User: What chemical problem does this site on a response regulator transcription factor from Synergistota pose for a minibinder?

Target: MVFLEKTRVLLTTPYRLVREALGKVIEMENDMQVVAATDDGLEAFRLAGEQRPHVVVFDLDSGKTDWSHLIRELSLTCRGIRFMALSSDDRVDKIAGLCEAGIHGCVSLSSPLSDLVRGLRDIAGGDLFFDSKISAGLPESMGIVNEGALMMRDLTAREKEVVYLISQGNSNNDIAQEMVLSEKTVKNHISHILRKLELKDRTQVAILAWKTGLAEKAPEIFRRN

Starting binder: MSLKEEIKEELRRENIKDPSRLFNRAANLAMRAAEEDGGLSLGEAYRIGIEAHEDVVAELRRQ

The two are predicted to dock like this:
């Protein structure tokens, strides 16, 4: 007789349809089981003590539950429990707040079910899991930027537009046409940019824009067609 | 060498190109260090790991 130790999941969300559907998805996996499901955070706390799940899956956006507090309490009283958040709208700002409390991962509700299943396996195995939609936004939400991006914060919106266009290989004349400015005004913007960034030439501006990611996101004004 | 720099060196050695995998690896390295060092809070560890990730991503974009 061969026994597989299943990952034991406690599922909590106030939305019954979501709770039932996710419960079925988890139960379809031969290495997982839902040991309890509830709509209430205090009930989840009690059930975690009784059932000793490996992973608690909770819905971040849906209730009055202070998950930062509950995670801290469960971590003190029920060692070994790991926590995965579900976010209904990519509310990365809320996830950033929970990282200090000790979540082990997050899956966006807009992500495929395979991310939920993979995340559960990774977390139960001792790894963190943040899906790509969540991880892409966490640094900004936590106020964490690379060293060059801190310097970019002093730029005006217009100066950031100029930096973007420089990074795309535009000449001053091209920039002037795109922004409906004179070339003299463009040169003045570039001079201010160089001084603020403490850089010597536009090549260094382009390099910094790529290092900081500003070159990857077109300013809203340039998305018009 | 600071924890941040140690994490950056490990990320470089592993040569991970996928941003999501790089993020999760950086965060994991920081969390494991916090588990070993009772003086480092989990929040501090997350911040250090994500800072390391952001620096490595910037380096990769330069290449």
């Amino acid at each position: 007789m061969v026994f597989l130790e299943k990952t034991r999941v406690l599922l909590t969300t106030p939305y019954r349809l979501v709770r039932e559907a996710l419960g079925k998805v988890i139960e379809m996996e031969n290495d997982m089981q839902v040991v309890a499901a509830t709509d209430d955070g205090l009930e989840a706390f009690r059930l975690a003590g009784e059932q000793r799940p490996h992973v608690v899956v909770f819905d971040l956006d849906s209730g009055k539950t202070d998950w930062s507090h509950l995670i801290r309490e469960l971590s003190l009283t029920c060692r070994g429990i790991r926590f995965m958040a579900l976010s209904s709208d990519d509310r990365v700002d809320k996830i950033a707040g929970l990282c200090e409390a000790g979540i082990h991962g997050c899956v966006s509700l807009s992500s495929p079910l395979s991310d939920l299943v993979r995340g559960l396996r990774d977390i139960a195995g001792g790894d963190l899991f943040f899906d790509s939609k969540i991880s892409a936004g966490l640094p900004e939400s936590m106020g964490i930027v690379n060293e060059g991006a801190l310097m970019m914060r002093d730029l005006t919106a217009r100066e950031k537009e100029v930096v973007y266009l420089i990074s795309q290989g535009n000449s001053n004349n091209d920039i002037a046409q795109e922004m409906v400015l004179s070339e003299k005004t463009v040169k003045n913007h570039i001079s201010h940019i160089l001084r603020k960034l403490e850089l010597k030439d536009r090549t260094q501006v382009a390099i910094l824009a790529w290092k900081t990611g500003l070159a990857e996101k077109a300013p809203e004004i340039f998305r018009r067609n | 060498m600071s924890l941040k720099e140690e994490i950056k060196e490990e990320l470089r050695r592993e040569n991970i190109k996928d941003p999501s995998r790089l993020f999760n690896r950086a965060a994991n390295l920081a969390m494991r260090a916090a588990e070993e060092d009772g003086g480092l809070s989990l929040g501090e560890a997350y911040r250090i790991g994500i800072e390391a990730h952001e620096d490595v991503v910037a380096e990769l974009r330069r290449q």

Advisor: The site mixes nonpolar side chains with charges and exposed backbone, so a binder must cover greasy patches while satisfying the polar groups it buries. All structures and outcomes here come from computation, not experiment. Each variant is built on the reference, the best design so far, and replaces it only by outperforming it. Residues cited with numbers up to 63 are the binder's; higher ones are the target's.

User: Binder Asn24 hydrogen-bonds to the target's Phe130 backbone, and Glu51 touches Ile144. How do leucine in place of Asn24 and histidine in place of Glu51 alter the interaction?

Advisor: The predicted interaction is diminished. The binder shifts, with Leu24 against Phe130 and Ser135, and His51 grazing Asn146. Losing the backbone bond may matter, but neither mutation is isolated.

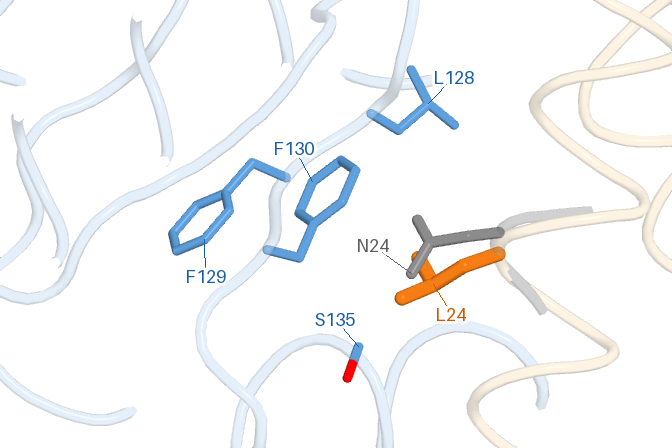
Leucine (orange) in place of Asn24 (gray), near target Phe130 and Ser135 (blue). Dashes in these pictures mark polar contacts in a single prediction; the discussion ignores those that don't recur across predictions.

User: Phe23 rests against the target's Phe130, Ser135, Leu138 and Pro139. Does serine in place of Phe23, with leucine in place of Asn24, improve predicted binding?

Advisor: No, it makes modelled binding far worse. No reliable pose emerges, plausibly because both an aromatic anchor and a backbone bond disappear.

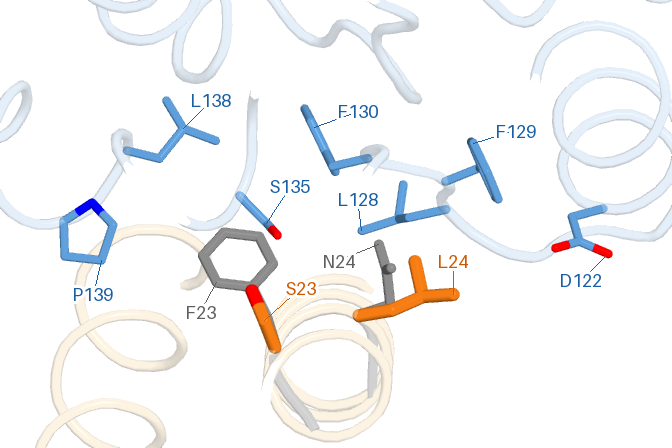
Serine and leucine in place of Phe23 and Asn24, overlaid on the earlier pose near target Phe130.

User: Glu54 touches the target's Pro139 and Asn146. Does aspartate in place of Glu54 outperform the reference?

Advisor: No, it is predicted to underperform badly, and its placement is uncertain. The shorter side chain may offer Pro139 less nonpolar surface while holding its charge awkwardly close.

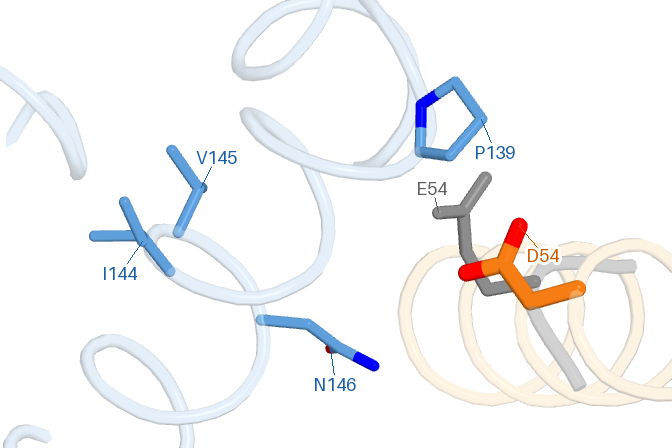
Aspartate in place of Glu54, near target Pro139 and Asn146.

User: Ser20 contacts the target's Ser132. Is asparagine in place of Ser20 tolerated?

Advisor: Yes, and predicted affinity even improves, making this the reference. Asn20 keeps that contact and hydrogen-bonds to Ser135, while contacts elsewhere rearrange, including a new salt bridge from binder Glu35 to Arg82. A larger uncharged side chain probably fits better here.

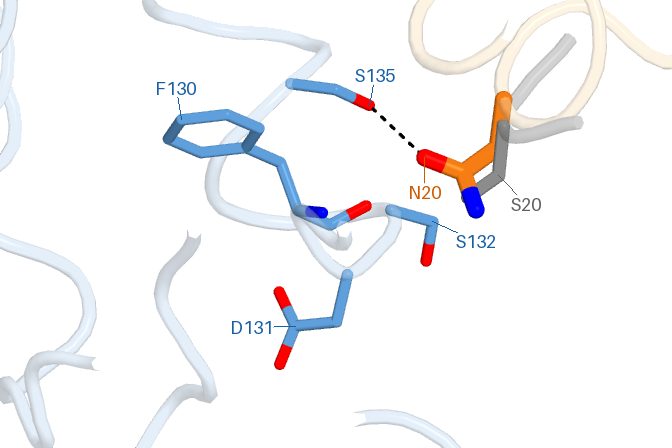
Asparagine in place of Ser20, near target Ser132 and Ser135, with the old binder overlaid on the new pose.

User: Asn24 now touches the target's Phe129 and Phe130, keeping its backbone bond; Gln63 has no stable contact. Are aspartate in place of Asn24 and tyrosine in place of Gln63 bad news?

Advisor: Yes, very bad news for predicted binding. No dependable pose remains. Aspartate is the likelier culprit, since it adds charge and its side chain cannot donate a hydrogen bond.

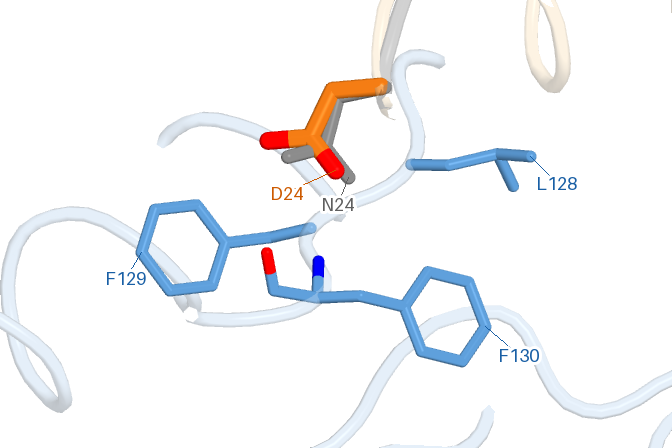
Aspartate in place of Asn24, overlaid on the earlier pose near target Phe129 and Phe130.

User: Leu42 lies against the target's Gly102. Would the binder fare better or worse with isoleucine in place of Leu42 and valine in place of Asn24?

Advisor: Worse, according to the prediction. Ile42 still meets Gly102, but Val24 leans on Leu128 and lacks the backbone bond, the more probable cause.

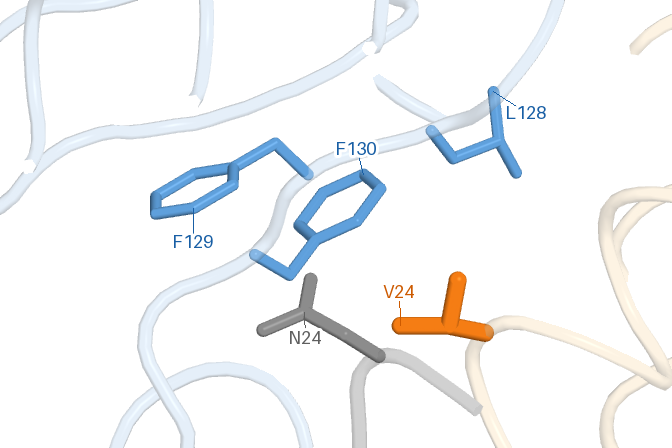
Valine in place of Asn24, near target Leu128 and Phe130.

User: Glu54 touches the target's Pro139, while Ala58 has no lasting partner. How do valine in place of Glu54 and arginine in place of Ala58 alter the interaction?

Advisor: The computed interaction is enhanced, and both mutations carry forward. Val54 contacts Pro139 and Val145; Arg58 only brushes Val145. Valine plausibly suits this nonpolar patch, though the credit cannot be divided.

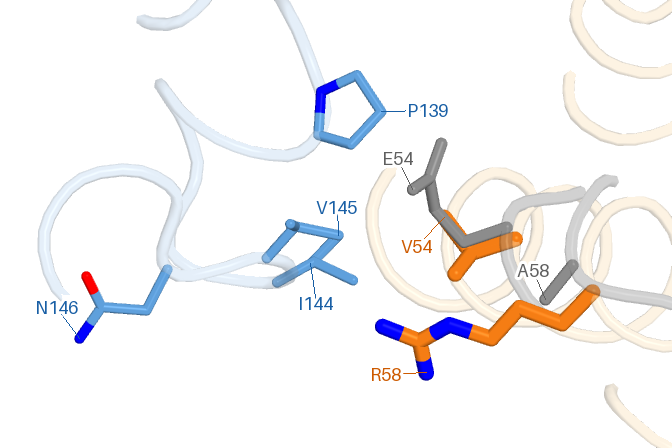
Valine and arginine in place of Glu54 and Ala58, near target Pro139 and Val145.

User: Arg32 forms a salt bridge with the target's Asp127. Does threonine in place of Arg32 improve modelled binding?

Advisor: No, the prediction is roughly neutral, so arginine stays. Thr32 makes no persistent contact, suggesting the bridge adds little, as is common where water competes.

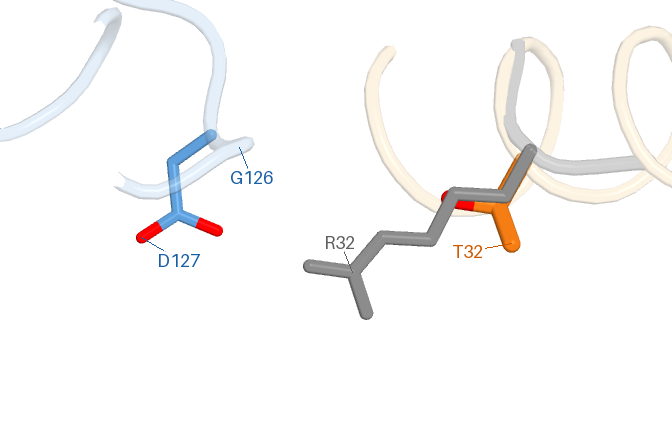
Threonine in place of Arg32, near target Asp127.

User: Ile50 sits against the target's Pro139, Met142 and Ile144. Does valine in place of Ile50 outperform the reference?

Advisor: No, predicted performance is on par. Valine reaches the same residues, so isoleucine's extra carbon seems dispensable.

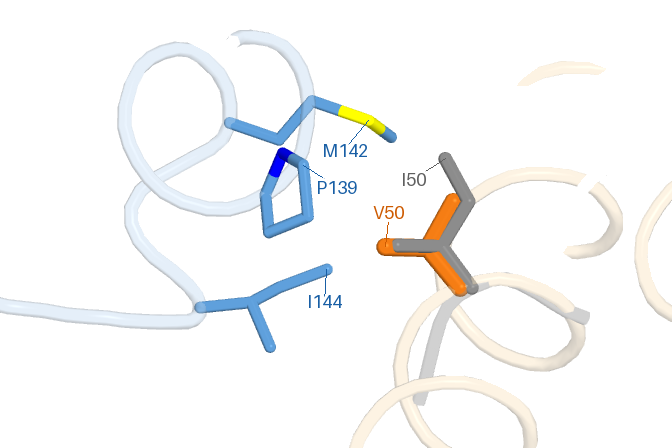
Valine in place of Ile50, near target Pro139, Met142 and Ile144.

User: Arg47 hydrogen-bonds to the target's Met142 backbone and touches Ile144. Is methionine in place of Arg47 tolerated, along with valine in place of the salt-bridging Arg32?

Advisor: Yes, with expected affinity about unchanged. Val32 loses the bridge, while Met47 lies along Met142 and Ile144. Its long nonpolar chain may compensate for the missing hydrogen bond.

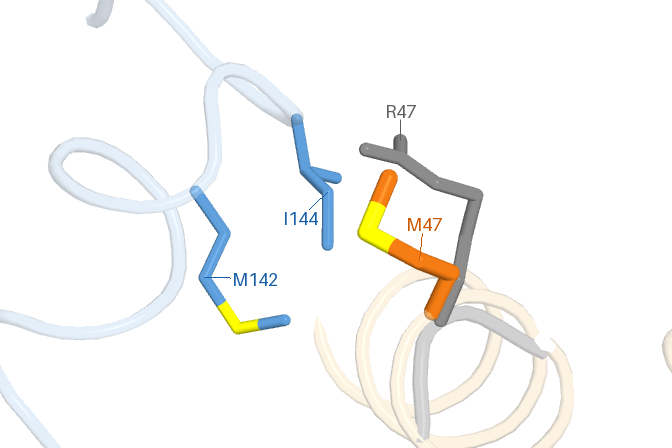
Methionine in place of Arg47, near target Met142 and Ile144.

User: Tyr46 contacts the target's Cys99, Leu128 and Phe130 and hydrogen-bonds to the Ile103 backbone. Is histidine in place of Tyr46 bad news?

Advisor: Neither good nor bad, as modelled. His46 loses Leu128 but keeps the rest, so another hydrogen-bonding ring can apparently serve.

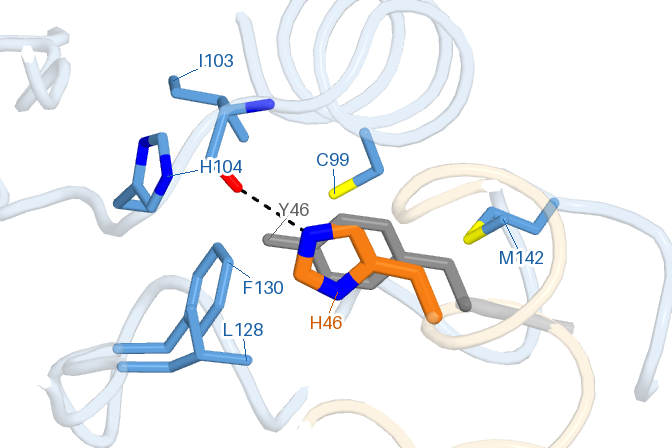
Histidine in place of Tyr46, near target Cys99, Ile103 and Phe130.

User: Asn24 still bonds to the target's Phe130, and Ile50 meets Pro139, Met142 and Ile144. Would glycine in place of Asn24 and methionine in place of Ile50 do better or worse?

Advisor: Far worse, the model suggests, with no trustworthy pose. Glycine removes the bonding amide and may loosen the helix, though methionine could also fit poorly.

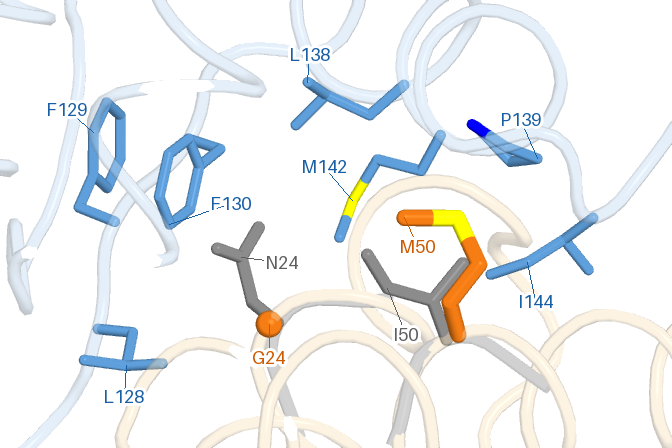
Glycine and methionine in place of Asn24 and Ile50, overlaid on the earlier pose near target Phe130 and Met142.

User: Asn20 touches the target's Ser132 and bonds to Ser135; Leu42 meets Gly102. How does isoleucine in place of both Asn20 and Leu42 alter the interaction?

Advisor: It leaves the predicted interaction essentially unaltered. Ile20 keeps Ser132 and Ile42 keeps Gly102. The Ser135 bond is gone, suggesting that uncharged bulk at position 20 can suffice.

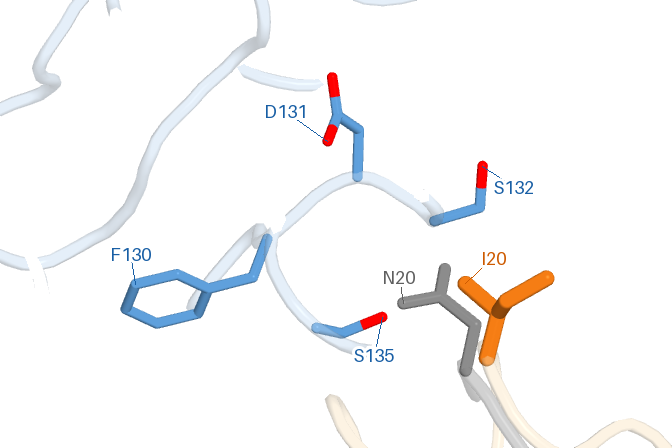
Isoleucine in place of Asn20, near target Ser132 and Ser135.

User: Leu42 touches only the target's Gly102, and Asp55 has no regular partner. Do proline in place of Leu42 and glutamate in place of Asp55 improve predicted binding?

Advisor: Yes, and this variant becomes the reference. Pro42 meets both Ala101 and Gly102, Glu55 remains unengaged, and binder Ile50 loses Met142. Proline's compact ring may fit snugly there, although its effect is not isolated.

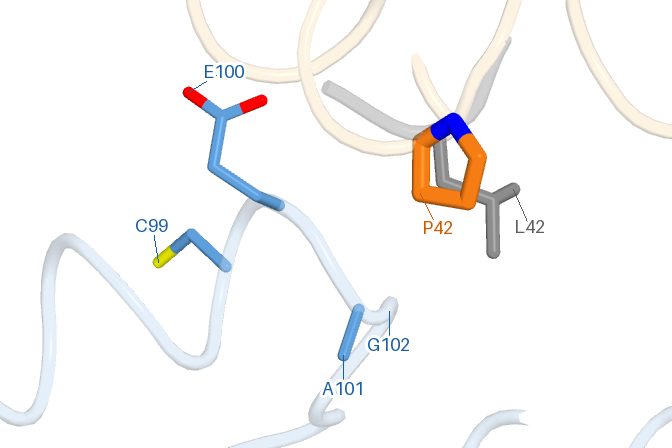
Proline in place of Leu42, near target Ala101 and Gly102.

User: Asn20 now bonds to the target's Phe130 backbone too, and Arg47 pairs with Glu100 besides contacting Met142 and Ile144. Do aspartate in place of Asn20 and valine in place of Arg47 outperform the reference?

Advisor: No, the variant is predicted to underperform severely. Asp20 retains only Ser132, and Val47 scarcely reaches Met142 and Ile144. Charge at position 20, lost length at 47, or both could be responsible.

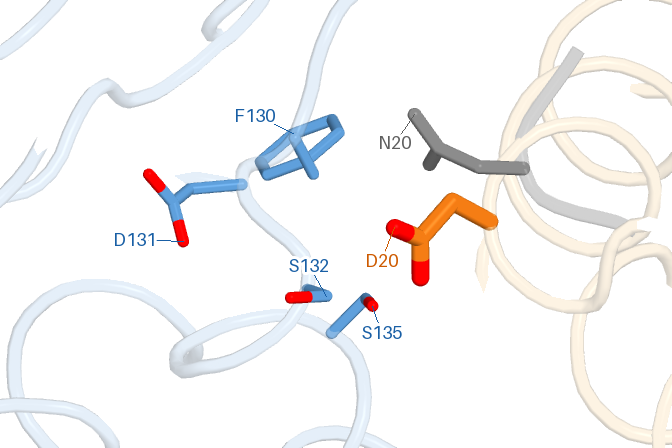
Aspartate in place of Asn20, near target Phe130, Ser132 and Ser135.

User: Phe23 covers the target's Phe130, Ser135 and Leu138, while Tyr46 retains its packing and Ile103 bond. Are isoleucine in place of Phe23 and phenylalanine in place of Tyr46 tolerated?

Advisor: No, much predicted affinity is lost. Ile23 touches just Ser135 and Pro139. Phe46 meets Cys99, Phe130, Leu138 and Met142 but cannot bond to Ile103. The missing ring at 23 and hydroxyl at 46 are both plausible causes.

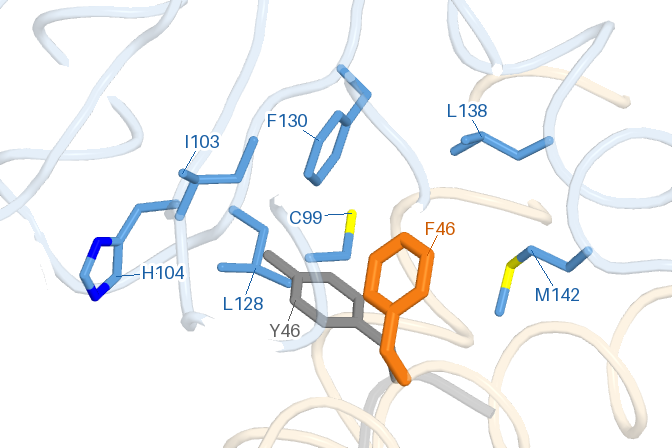
Phenylalanine in place of Tyr46, near target Cys99, Ile103 and Phe130.

User: Which design is best overall?

Advisor: The one carrying Asn20, Pro42, Val54, Glu55 and Arg58, which is predicted to bind far better than the start.

Its sequence: MSLKEEIKEELRRENIKDPNRLFNRAANLAMRAAEEDGGLSPGEAYRIGIEAHVEVVRELRRQ

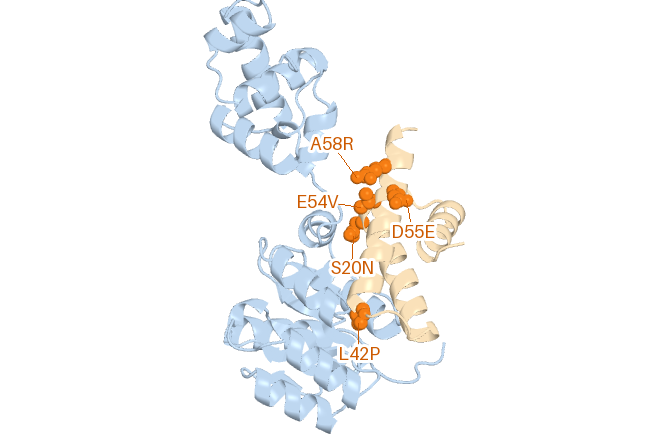
The final complex, with the target pale blue, the binder pale orange and the mutated side chains as orange spheres.

User: What does this target want from a binder?

Advisor: The predictions favor hydrogen bonds to the target's backbone, surrounded by nonpolar packing. On the binder's second helix, that means aromatic Phe23 and the amide of Asn24 against target Phe130, with an uncharged residue larger than serine at 20. On the third, they favor a hydrogen-bonding ring at 46, a long side chain at 47, branched nonpolar residues at 50 and 54 over target Pro139, and probably proline at 42. The Arg32 salt bridge appears optional.

They argue against aspartate at 54. Less certainly, because these mutations come paired with others, they also disfavor replacing Asn24, removing the ring at 23 or the hydrogen bond at 46, and placing aspartate at 20 or valine at 47.